User: The target is a GIY-YIG nuclease family protein from a Bacteroidia bacterium.

Target sequence: MGWLYILYSKKADRFYIGSTAYPVEQRLRKHLTNHRGYTSRFKDWVIAYKELYGTYNEARKREMELKRSKDR

Starting antibody Fv, with heavy (HC) and light (LC) chains each numbered sequentially: VH: DVQLVESGGGLVQPGGSLRLSCTVSGISVSSFPVTWVRQAPGKGLEYIGYIDMAGGTTYADSVKGRFTISKDTSKNTVYLQMNSLRAEDTAVYYCARASIFQQALDLWGQGTLVTVSS VL: DIQMTQSPSTLSASVGDRVTITCQSSQNISNYDFVSWYQQKPGKAPKLLIYWADRLQSGVPSRFSGSGSGTEFTLTISSLQPDDFATYYCAGGYSINSWTFGQGTKLEIK

Backbone model:
Amino acid sequence: MGWLYILYSKKADRFYIGSTAYPVEQRLRKHLTNHRGYTSRFKDWVIAYKELYGTYNEARKREMELKRSKDR
Amino acid sequence: DVQLVESGGGLVQPGGSLRLSCTVSGISVSSFPVTWVRQAPGKGLEYIGYIDMAGGTTYADSVKGRFTISKDTSKNTVYLQMNSLRAEDTAVYYCARASIFQQALDLWGQGTLVTVSS
Amino acid sequence: DIQMTQSPSTLSASVGDRVTITCQSSQNISNYDFVSWYQQKPGKAPKLLIYWADRLQSGVPSRFSGSGSGTEFTLTISSLQPDDFATYYCAGGYSINSWTFGQGTKLEIK
Repeated sequence: MGWLYILYSKKADRFYIGSTAYPVEQRLRKHLTNHRGYTSRFKDWVIAYKELYGTYNEARKREMELKRSKDR
Repeated sequence: DVQLVESGGGLVQPGGSLRLSCTVSGISVSSFPVTWVRQAPGKGLEYIGYIDMAGGTTYADSVKGRFTISKDTSKNTVYLQMNSLRAEDTAVYYCARASIFQQALDLWGQGTLVTVSS
Repeated sequence: DIQMTQSPSTLSASVGDRVTITCQSSQNISNYDFVSWYQQKPGKAPKLLIYWADRLQSGVPSRFSGSGSGTEFTLTISSLQPDDFATYYCAGGYSINSWTFGQGTKLEIK
């Protein structure tokens, strides 16, 4: 099982696209407490979207597809 | 250009079944979630169901157990299978693109009318 | 879970008027503010105007604006034009996979 997820910060006016094998809420908590991550600069990140995939690799593949589409 | 076109509406008797189609052009149906919204004559908009990019579905309580959303990526089409239809299901049915980054329905089909009457 | 209550149900106004339509959520959504506004004309599909409470959709005239946070959200038309007579809906929720629409506001010519 794997999750595709998207976080939003209104303060940063930015999205973060990720994937995880764990519950997305647990992953969000790690984003908010991790001193070294991009998302740790702001504390107002919320889950804007999540979607369940059969495997983590499928979720990760979709993450990469969304990142390429967003960069365009 | 991206377009959604609904089809399959018509007259059906109570207790009957009908399948609606939402055909997508200009982009893969796998690239975004699709939402079904209905509007009874003279009434407001009602969310009825949703299919995500991976094929996961969610339904409003009013239709749960009677309606099923599916998609066929080879035909670039989302389906709404409606069973055990009731008079109160009479409505124009829209499919709409759910924009993940806008958290909104940013592109709508023109709708297809379903009339449930004896 | 989240209910959106829209007011007024009908609004009569003249071309050039400033009009405001209100939508209230049953729960405080200030961390999200995922509220969108739609315009619908008779016989036509709804059209997205505003997303994220206050962001203007591409191609929508700048006389439309949105505001609000938490429990109260507004759509404002700063100077009403003939093309603006329509029915307006708000929609909101915690995520796009769980939508609730307001009941609509019909904007009529006075």

Expert: All structures and binding outcomes here are computed predictions, not measurements.

User: The first trial combines HC D52T, HC F101L and LC D33F. What happens?

Expert: The set is predicted to weaken binding. In CDR-H2, threonine replaces an aspartate uncomfortably close to the target's acidic E51 and hydrogen bonds to it. But in CDR-H3, leucine keeps only F15 of the target's hydrophobic I6, F15 and I17 patch, and reaches target R72. LC D33F gives up a salt bridge to target K10, which LC D54 takes over. Reduced coverage of the patch may be the cost, though no mutation is isolated. The starting design remains the template.

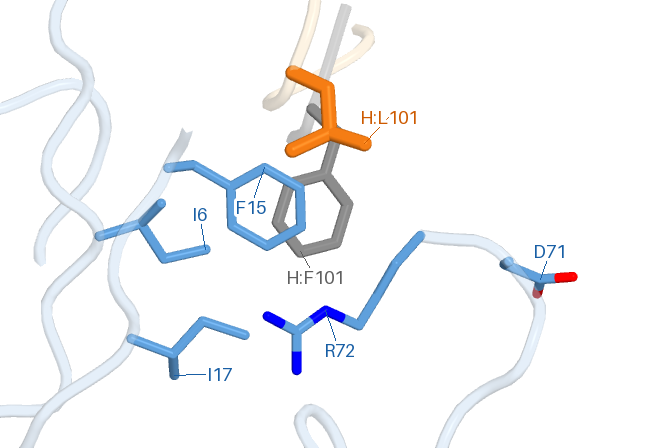
HC F101L beside target I6, F15, I17, D71 and R72, with the old side chain gray, the new one orange and target residues blue. Here and below, any dashes link polar atoms that lie close in one sampled model; the discussion ignores those that don't recur across predictions.

User: What about HC D52Y alone?

Expert: Predicted binding stays about the same. Tyrosine removes the like-charge pairing with target E51 and lies against both E51 and Y49 on that strand. Meanwhile HC Y50 loses its hydrogen bond to target Y49, and the HC M53 side chain shifts from target E51 to Y49. Gains and losses may cancel, and the template stays.

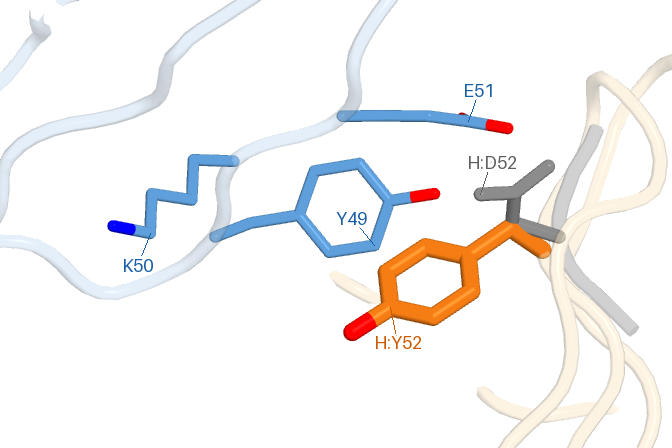
HC D52Y with target Y49, K50 and E51.

User: How does HC F101N fare?

Expert: It is predicted to weaken binding severely. The phenylalanine covers target I6, F15 and I17, whereas with asparagine the antibody cannot be placed reliably. A small polar amide is probably a poor substitute for a ring on these nonpolar strand residues.

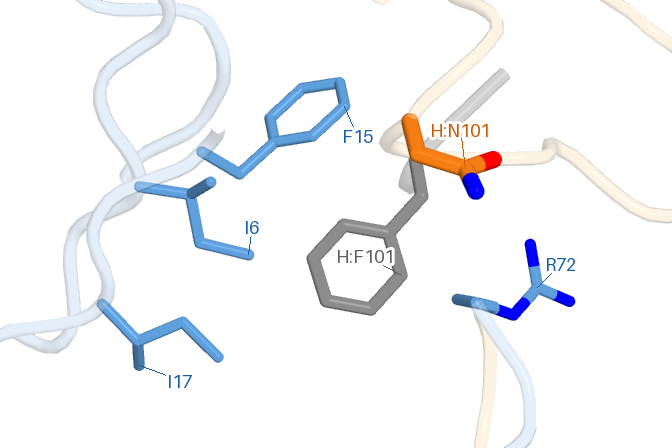
HC F101N with target I6, F15, I17 and R72.

User: Next come HC D52G with LC Y32K, R55K and S95E.

Expert: Together they leave predicted binding essentially unchanged. Glycine removes the charge beside target E51 along with most of the contact. LC K32 only grazes target I47, where tyrosine rested on V46, and LC S95E loses a faint touch on target A48. In CDR-L2, lysine preserves arginine's salt bridge to target D13, suggesting either positive residue can serve. None is kept.

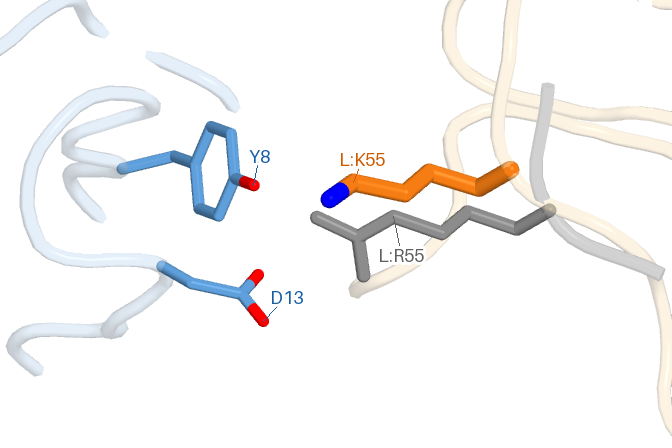
LC R55K with target Y8 and D13.

User: And HC P33N with LC F34L and Y94W?

Expert: This trial is predicted to weaken binding greatly. In CDR-H1, proline's contact with the target Y49 ring gives way to a hydrogen bond from asparagine, while HC Y50 loses its own bond to that tyrosine. LC F34L loses contact with target A48, and LC Y94W no longer brushes target I47. Poorer packing along this strand could be responsible, but the mutations cannot be separated.

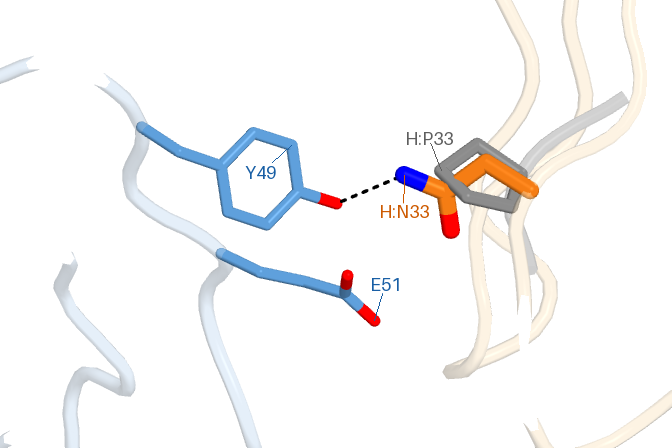
HC P33N with target Y49 and E51.

User: What do HC S30T, LC F34Y and LC R55S do?

Expert: They too are predicted to weaken binding by a large margin. HC T30 retains serine's hydrogen bond to target R62, which involves backbone. LC Y34 loses phenylalanine's contact with target A48, and the short, neutral LC S55 cannot maintain the salt bridge to target D13. The light chain losses are the likelier causes.

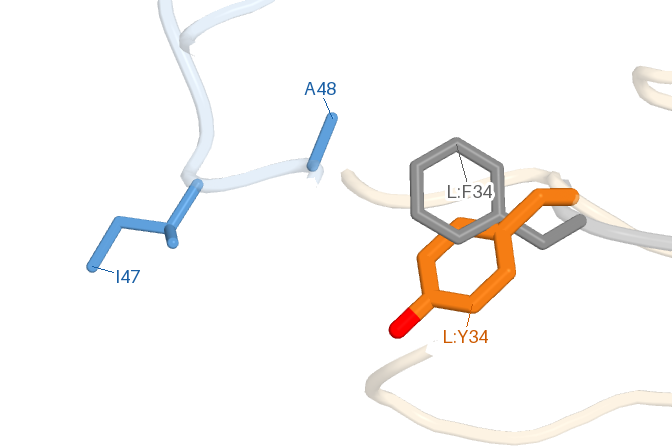
LC F34Y with target I47 and A48.

User: Suppose the mutations are HC D52N and M53G with LC N31Y and I96V.

Expert: The combination is predicted to weaken binding. HC N52 still touches target E51, now without a charge. HC G53 keeps the backbone hydrogen bond to target E51 but loses methionine's packing against E51 and the helical R62. LC Y31 gains fuller contact with target V46, and LC V96 still meets target Y49. Removing the methionine side chain is a plausible cost.

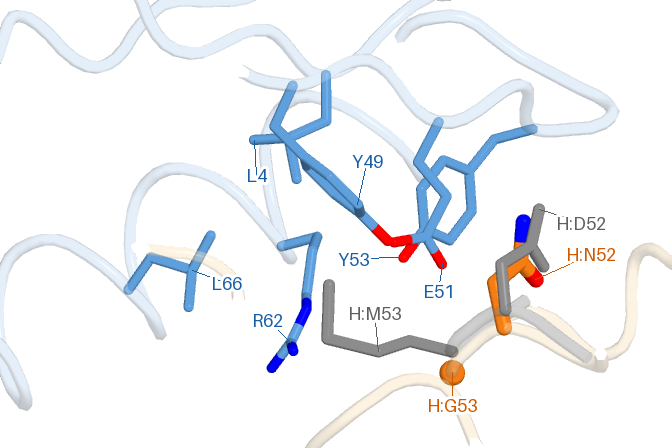
HC M53G and D52N with target L4, Y49, E51, Y53, R62 and L66.

User: What does LC F34K do by itself?

Expert: It is predicted to strengthen binding. Phenylalanine at this CDR-L1 position simply rests on target A48. Lysine preserves that contact and adds hydrogen bonds to the backbone of target I47 and A48. Its long, flexible chain and terminal amine seem to suit the strand, offering bonds not seen with phenylalanine, leucine or tyrosine. HC Q103 and LC W52 also settle against target A48, and HC I100 reaches target L66, although LC W52 leaves target F15. This becomes the template.

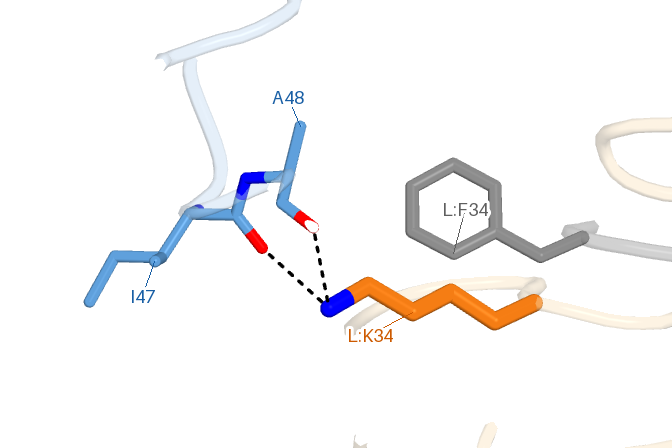
LC F34K with target I47 and A48.

User: From there, what about HC S30D, Y50V and I100W?

Expert: The trio is predicted to weaken binding sharply, with no dependable arrangement of the complex. In the template, HC S30 bonds to target R62, HC Y50 bonds to target Y49, and HC I100 nestles against target I6, Y49 and L66. Tryptophan may be too bulky for that spot between strands and helix, but there are no reliable new contacts to judge by.

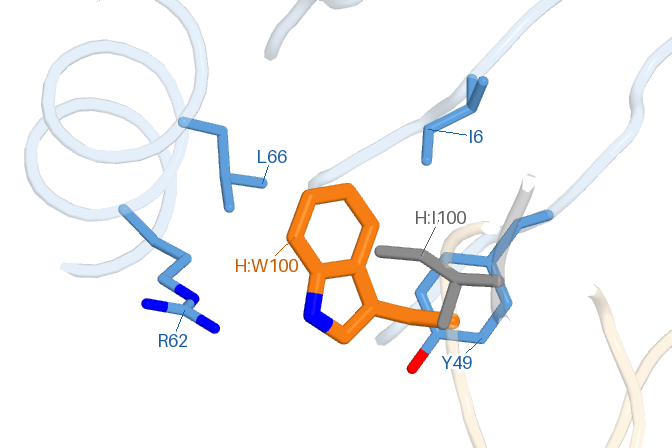
HC I100W with target I6, Y49, R62 and L66.

User: How about HC M53V, A54R and F101V?

Expert: Again the mutations are predicted to weaken binding drastically, and the binding position becomes uncertain. HC M53 and A54 ordinarily make backbone hydrogen bonds to target E51 while touching target R62 and Y53, respectively. HC F101 spans target I6, F15, I17 and, in this template, K70. Valine is probably too short to do that, though the CDR-H2 changes may contribute.

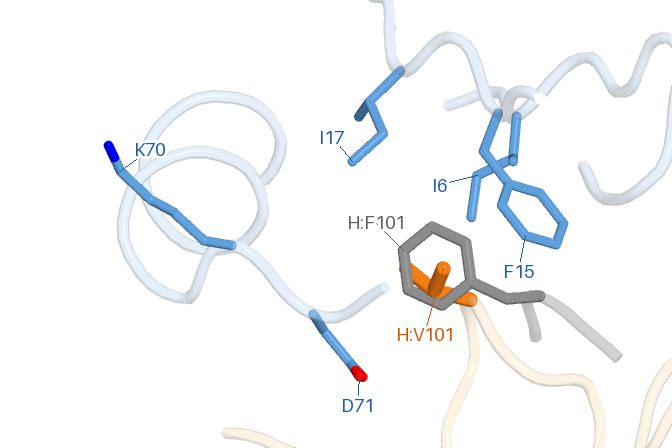
HC F101V with target I6, F15, I17, K70 and D71.

User: The next trial has HC Y50G with LC Y32L and R55L.

Expert: These are predicted to weaken binding heavily, leaving no trustworthy model of the interface. They remove the tyrosine that bonds to target Y49, the tyrosine lying on target V46, and an arginine that here bonds to target Y8 and leans on K10. Glycine and leucine side chains cannot supply those hydrogen bonds, but which loss matters most is unresolved.

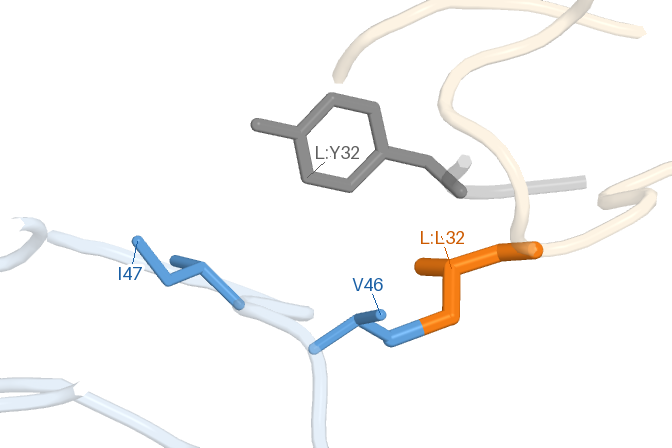
LC Y32L with target V46 and I47.

User: What follows from HC D52S with LC Y32K and W52F?

Expert: Binding is predicted to hold roughly steady. Serine replaces the like-charge pairing at target E51 with a hydrogen bond, while HC Y50 loses its bond to target Y49. LC K32 again leaves target V46 and skims I47. LC F52 stays on target Y8 and swaps A48 for F15, so a smaller aromatic ring appears tolerable there. The template is unchanged.

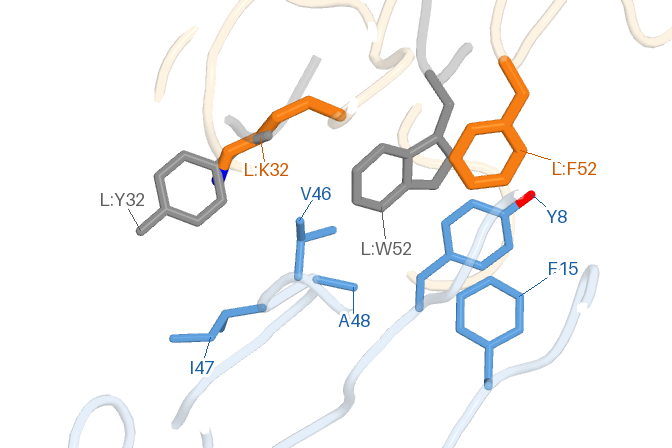
LC W52F and Y32K with target Y8, F15, V46, I47 and A48.

User: And HC I100V and F101W with LC R55I?

Expert: That set is predicted to weaken binding markedly, and no convincing complex emerges. It shrinks one CDR-H3 residue and enlarges its neighbour, both of which touch target I6, and removes the arginine bonded to target Y8. The hydrophobic surface may need a particular shape as well as nonpolar chemistry, although the light chain mutation confounds that reading.

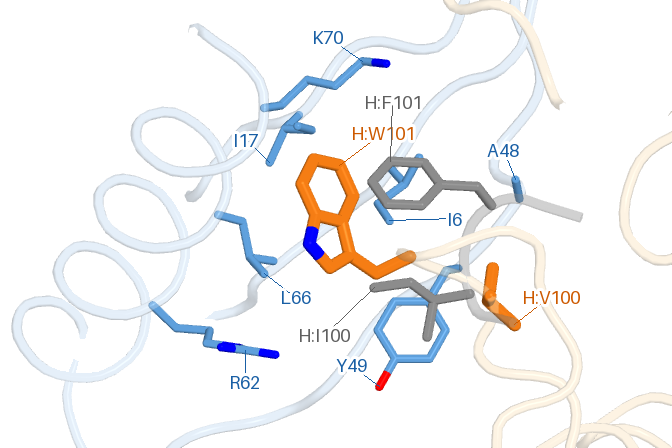
HC F101W and I100V with target I6, I17, A48, Y49, R62, L66 and K70.

User: What about HC Y50F and D52Y with LC R55K?

Expert: This combination is predicted to strengthen binding. HC F50 lacks the hydroxyl that bonded to target Y49 and now only brushes it. HC Y52 covers target Y49 and E51 without the aspartate's repulsion. LC K55 trades arginine's contacts with target Y8 and K10 for a salt bridge to D13. HC D52Y alone made little difference on the starting design, where it also cost HC Y50 its bond, so the two may complement each other. No single mutation can be credited, and all three enter the template.

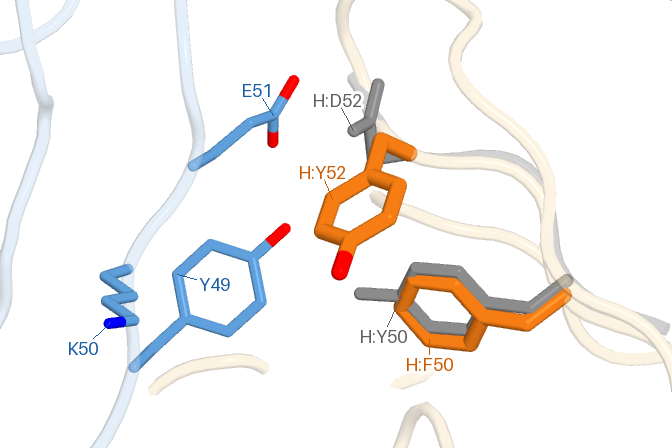
HC D52Y and Y50F with target Y49, K50 and E51.

User: Does HC T58I change anything?

Expert: Predicted binding hardly moves. Neither threonine nor isoleucine at this CDR-H2 position makes lasting contact with the target, so the extra hydrophobicity apparently has nothing to work on. Threonine stays.

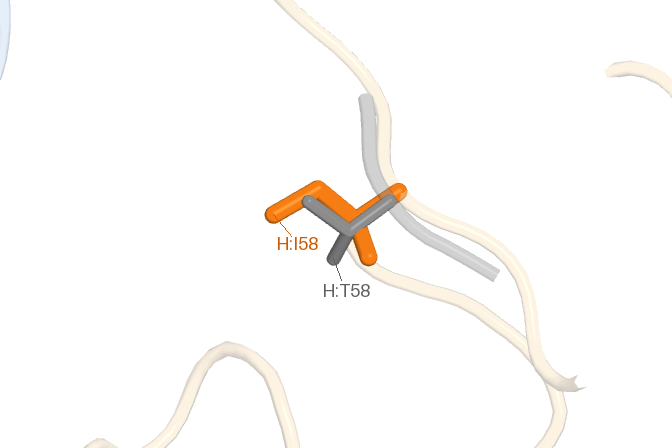
HC T58I, with no target residue near enough to draw.

User: How does HC F101R turn out?

Expert: On its own it is predicted to weaken binding substantially. Arginine retains target F15 but loses I6, I17 and K70. Farther off, HC M53 shifts from target E51 and R62 to Y49. As with asparagine, a polar group seems ill suited to this hydrophobic patch, even on a long side chain.

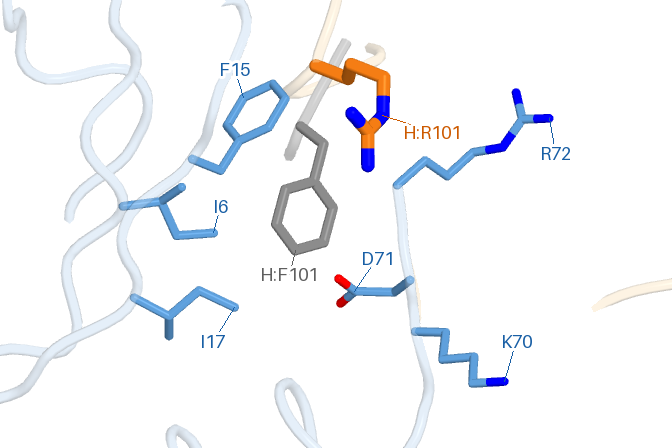
HC F101R with target I6, F15, I17, K70, D71 and R72.

User: What happens with HC S99D and Q103I plus LC N31R and W99L?

Expert: They are predicted to strengthen binding. In CDR-H3, isoleucine keeps glutamine's packing against target A48 but gives up a hydrogen bond to its backbone. LC R31, like the asparagine, only skirts target V46, and neither chain's position 99 has a stable target contact before or after. A nonpolar neighbour may suit the alanine, or the loops may be better supported, but the contacts do not explain the gain. All four join the template.

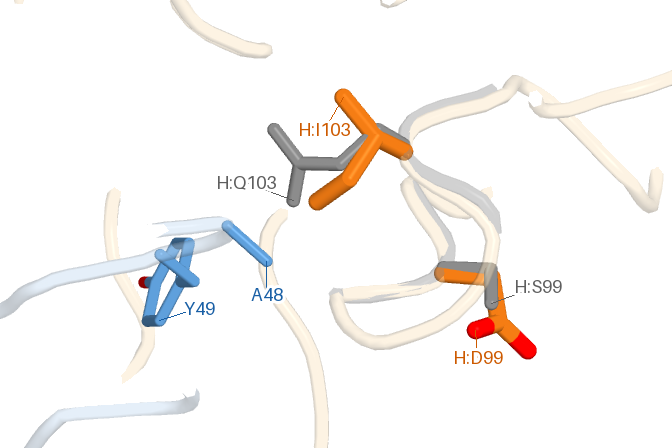
HC Q103I and S99D with target A48 and Y49.

User: And HC I100F with LC Y32L and K55R?

Expert: This trial is predicted to weaken binding strongly. HC F100 touches the same target I6, Y49 and L66 as isoleucine. LC L32 rests on target V46, where the template's tyrosine only grazes I47. LC R55 keeps the salt bridge to target D13 and adds a hydrogen bond to Y8. These contacts do not account for the drop, though the larger ring could fit poorly.

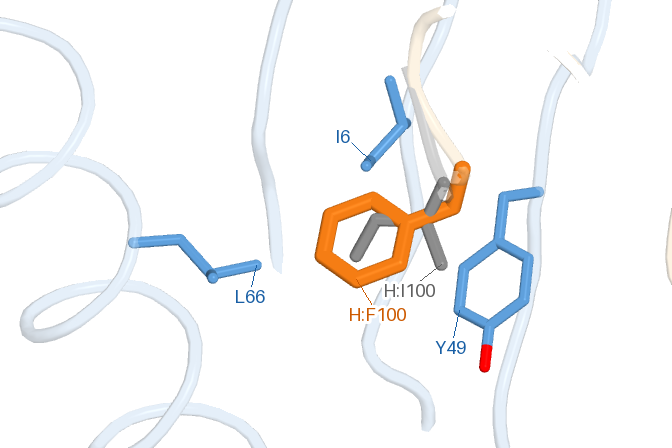
HC I100F with target I6, Y49 and L66.

User: Which design is best overall?

Expert: The template carrying HC Y50F, D52Y, S99D and Q103I with LC N31R, F34K, R55K and W99L. It is predicted to bind far more strongly than the start, with a confidently modelled interface.

Its sequence: VH: DVQLVESGGGLVQPGGSLRLSCTVSGISVSSFPVTWVRQAPGKGLEYIGFIYMAGGTTYADSVKGRFTISKDTSKNTVYLQMNSLRAEDTAVYYCARADIFQIALDLWGQGTLVTVSS VL: DIQMTQSPSTLSASVGDRVTITCQSSQNISRYDKVSWYQQKPGKAPKLLIYWADKLQSGVPSRFSGSGSGTEFTLTISSLQPDDFATYYCAGGYSINSLTFGQGTKLEIK

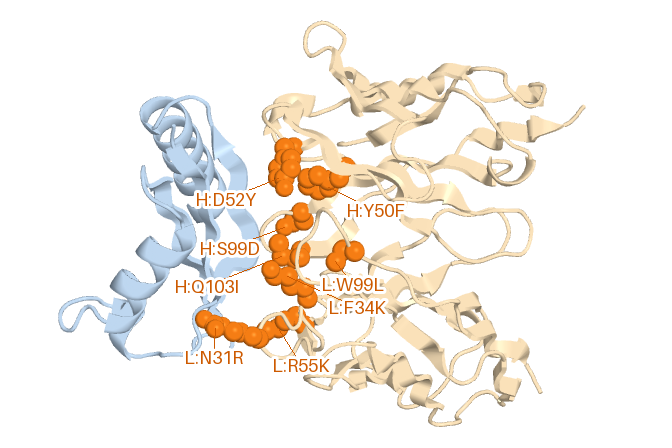
The whole final complex, with the target pale blue, the antibody pale orange and side chains that differ from the start as orange spheres.

User: What does this target want from a binder?

Expert: The predictions favor hydrophobic coverage of its strands, supported by hydrogen bonds and salt bridges. The clearest preferences are phenylalanine at HC 101, over target I6, F15, I17 and K70, and lysine at LC 34, bonding to the backbone of target I47 and A48. Isoleucine at HC 100 fits against target I6, Y49 and L66, and every replacement came in a set with much weaker predicted binding.

With less direct evidence, the predictions favor tyrosine at HC 52, paired with HC F50, over target Y49 and E51. HC M53 and A54 provide backbone bonds to target E51, with the methionine also reaching R62, where HC S30 bonds. HC P33 and LC I96 offer nonpolar contact to target Y49, as HC I103 does to A48. LC 52 suits an aromatic ring against target Y8, while the acidic LC D54 and basic LC K55 complement target K10 and D13.

Above all, the predictions argue against polar or charged residues at HC 101. More tentatively, since these changes came in groups, they argue against resizing HC 100 or 101, shortening HC M53, and removing the positive charge at LC 55.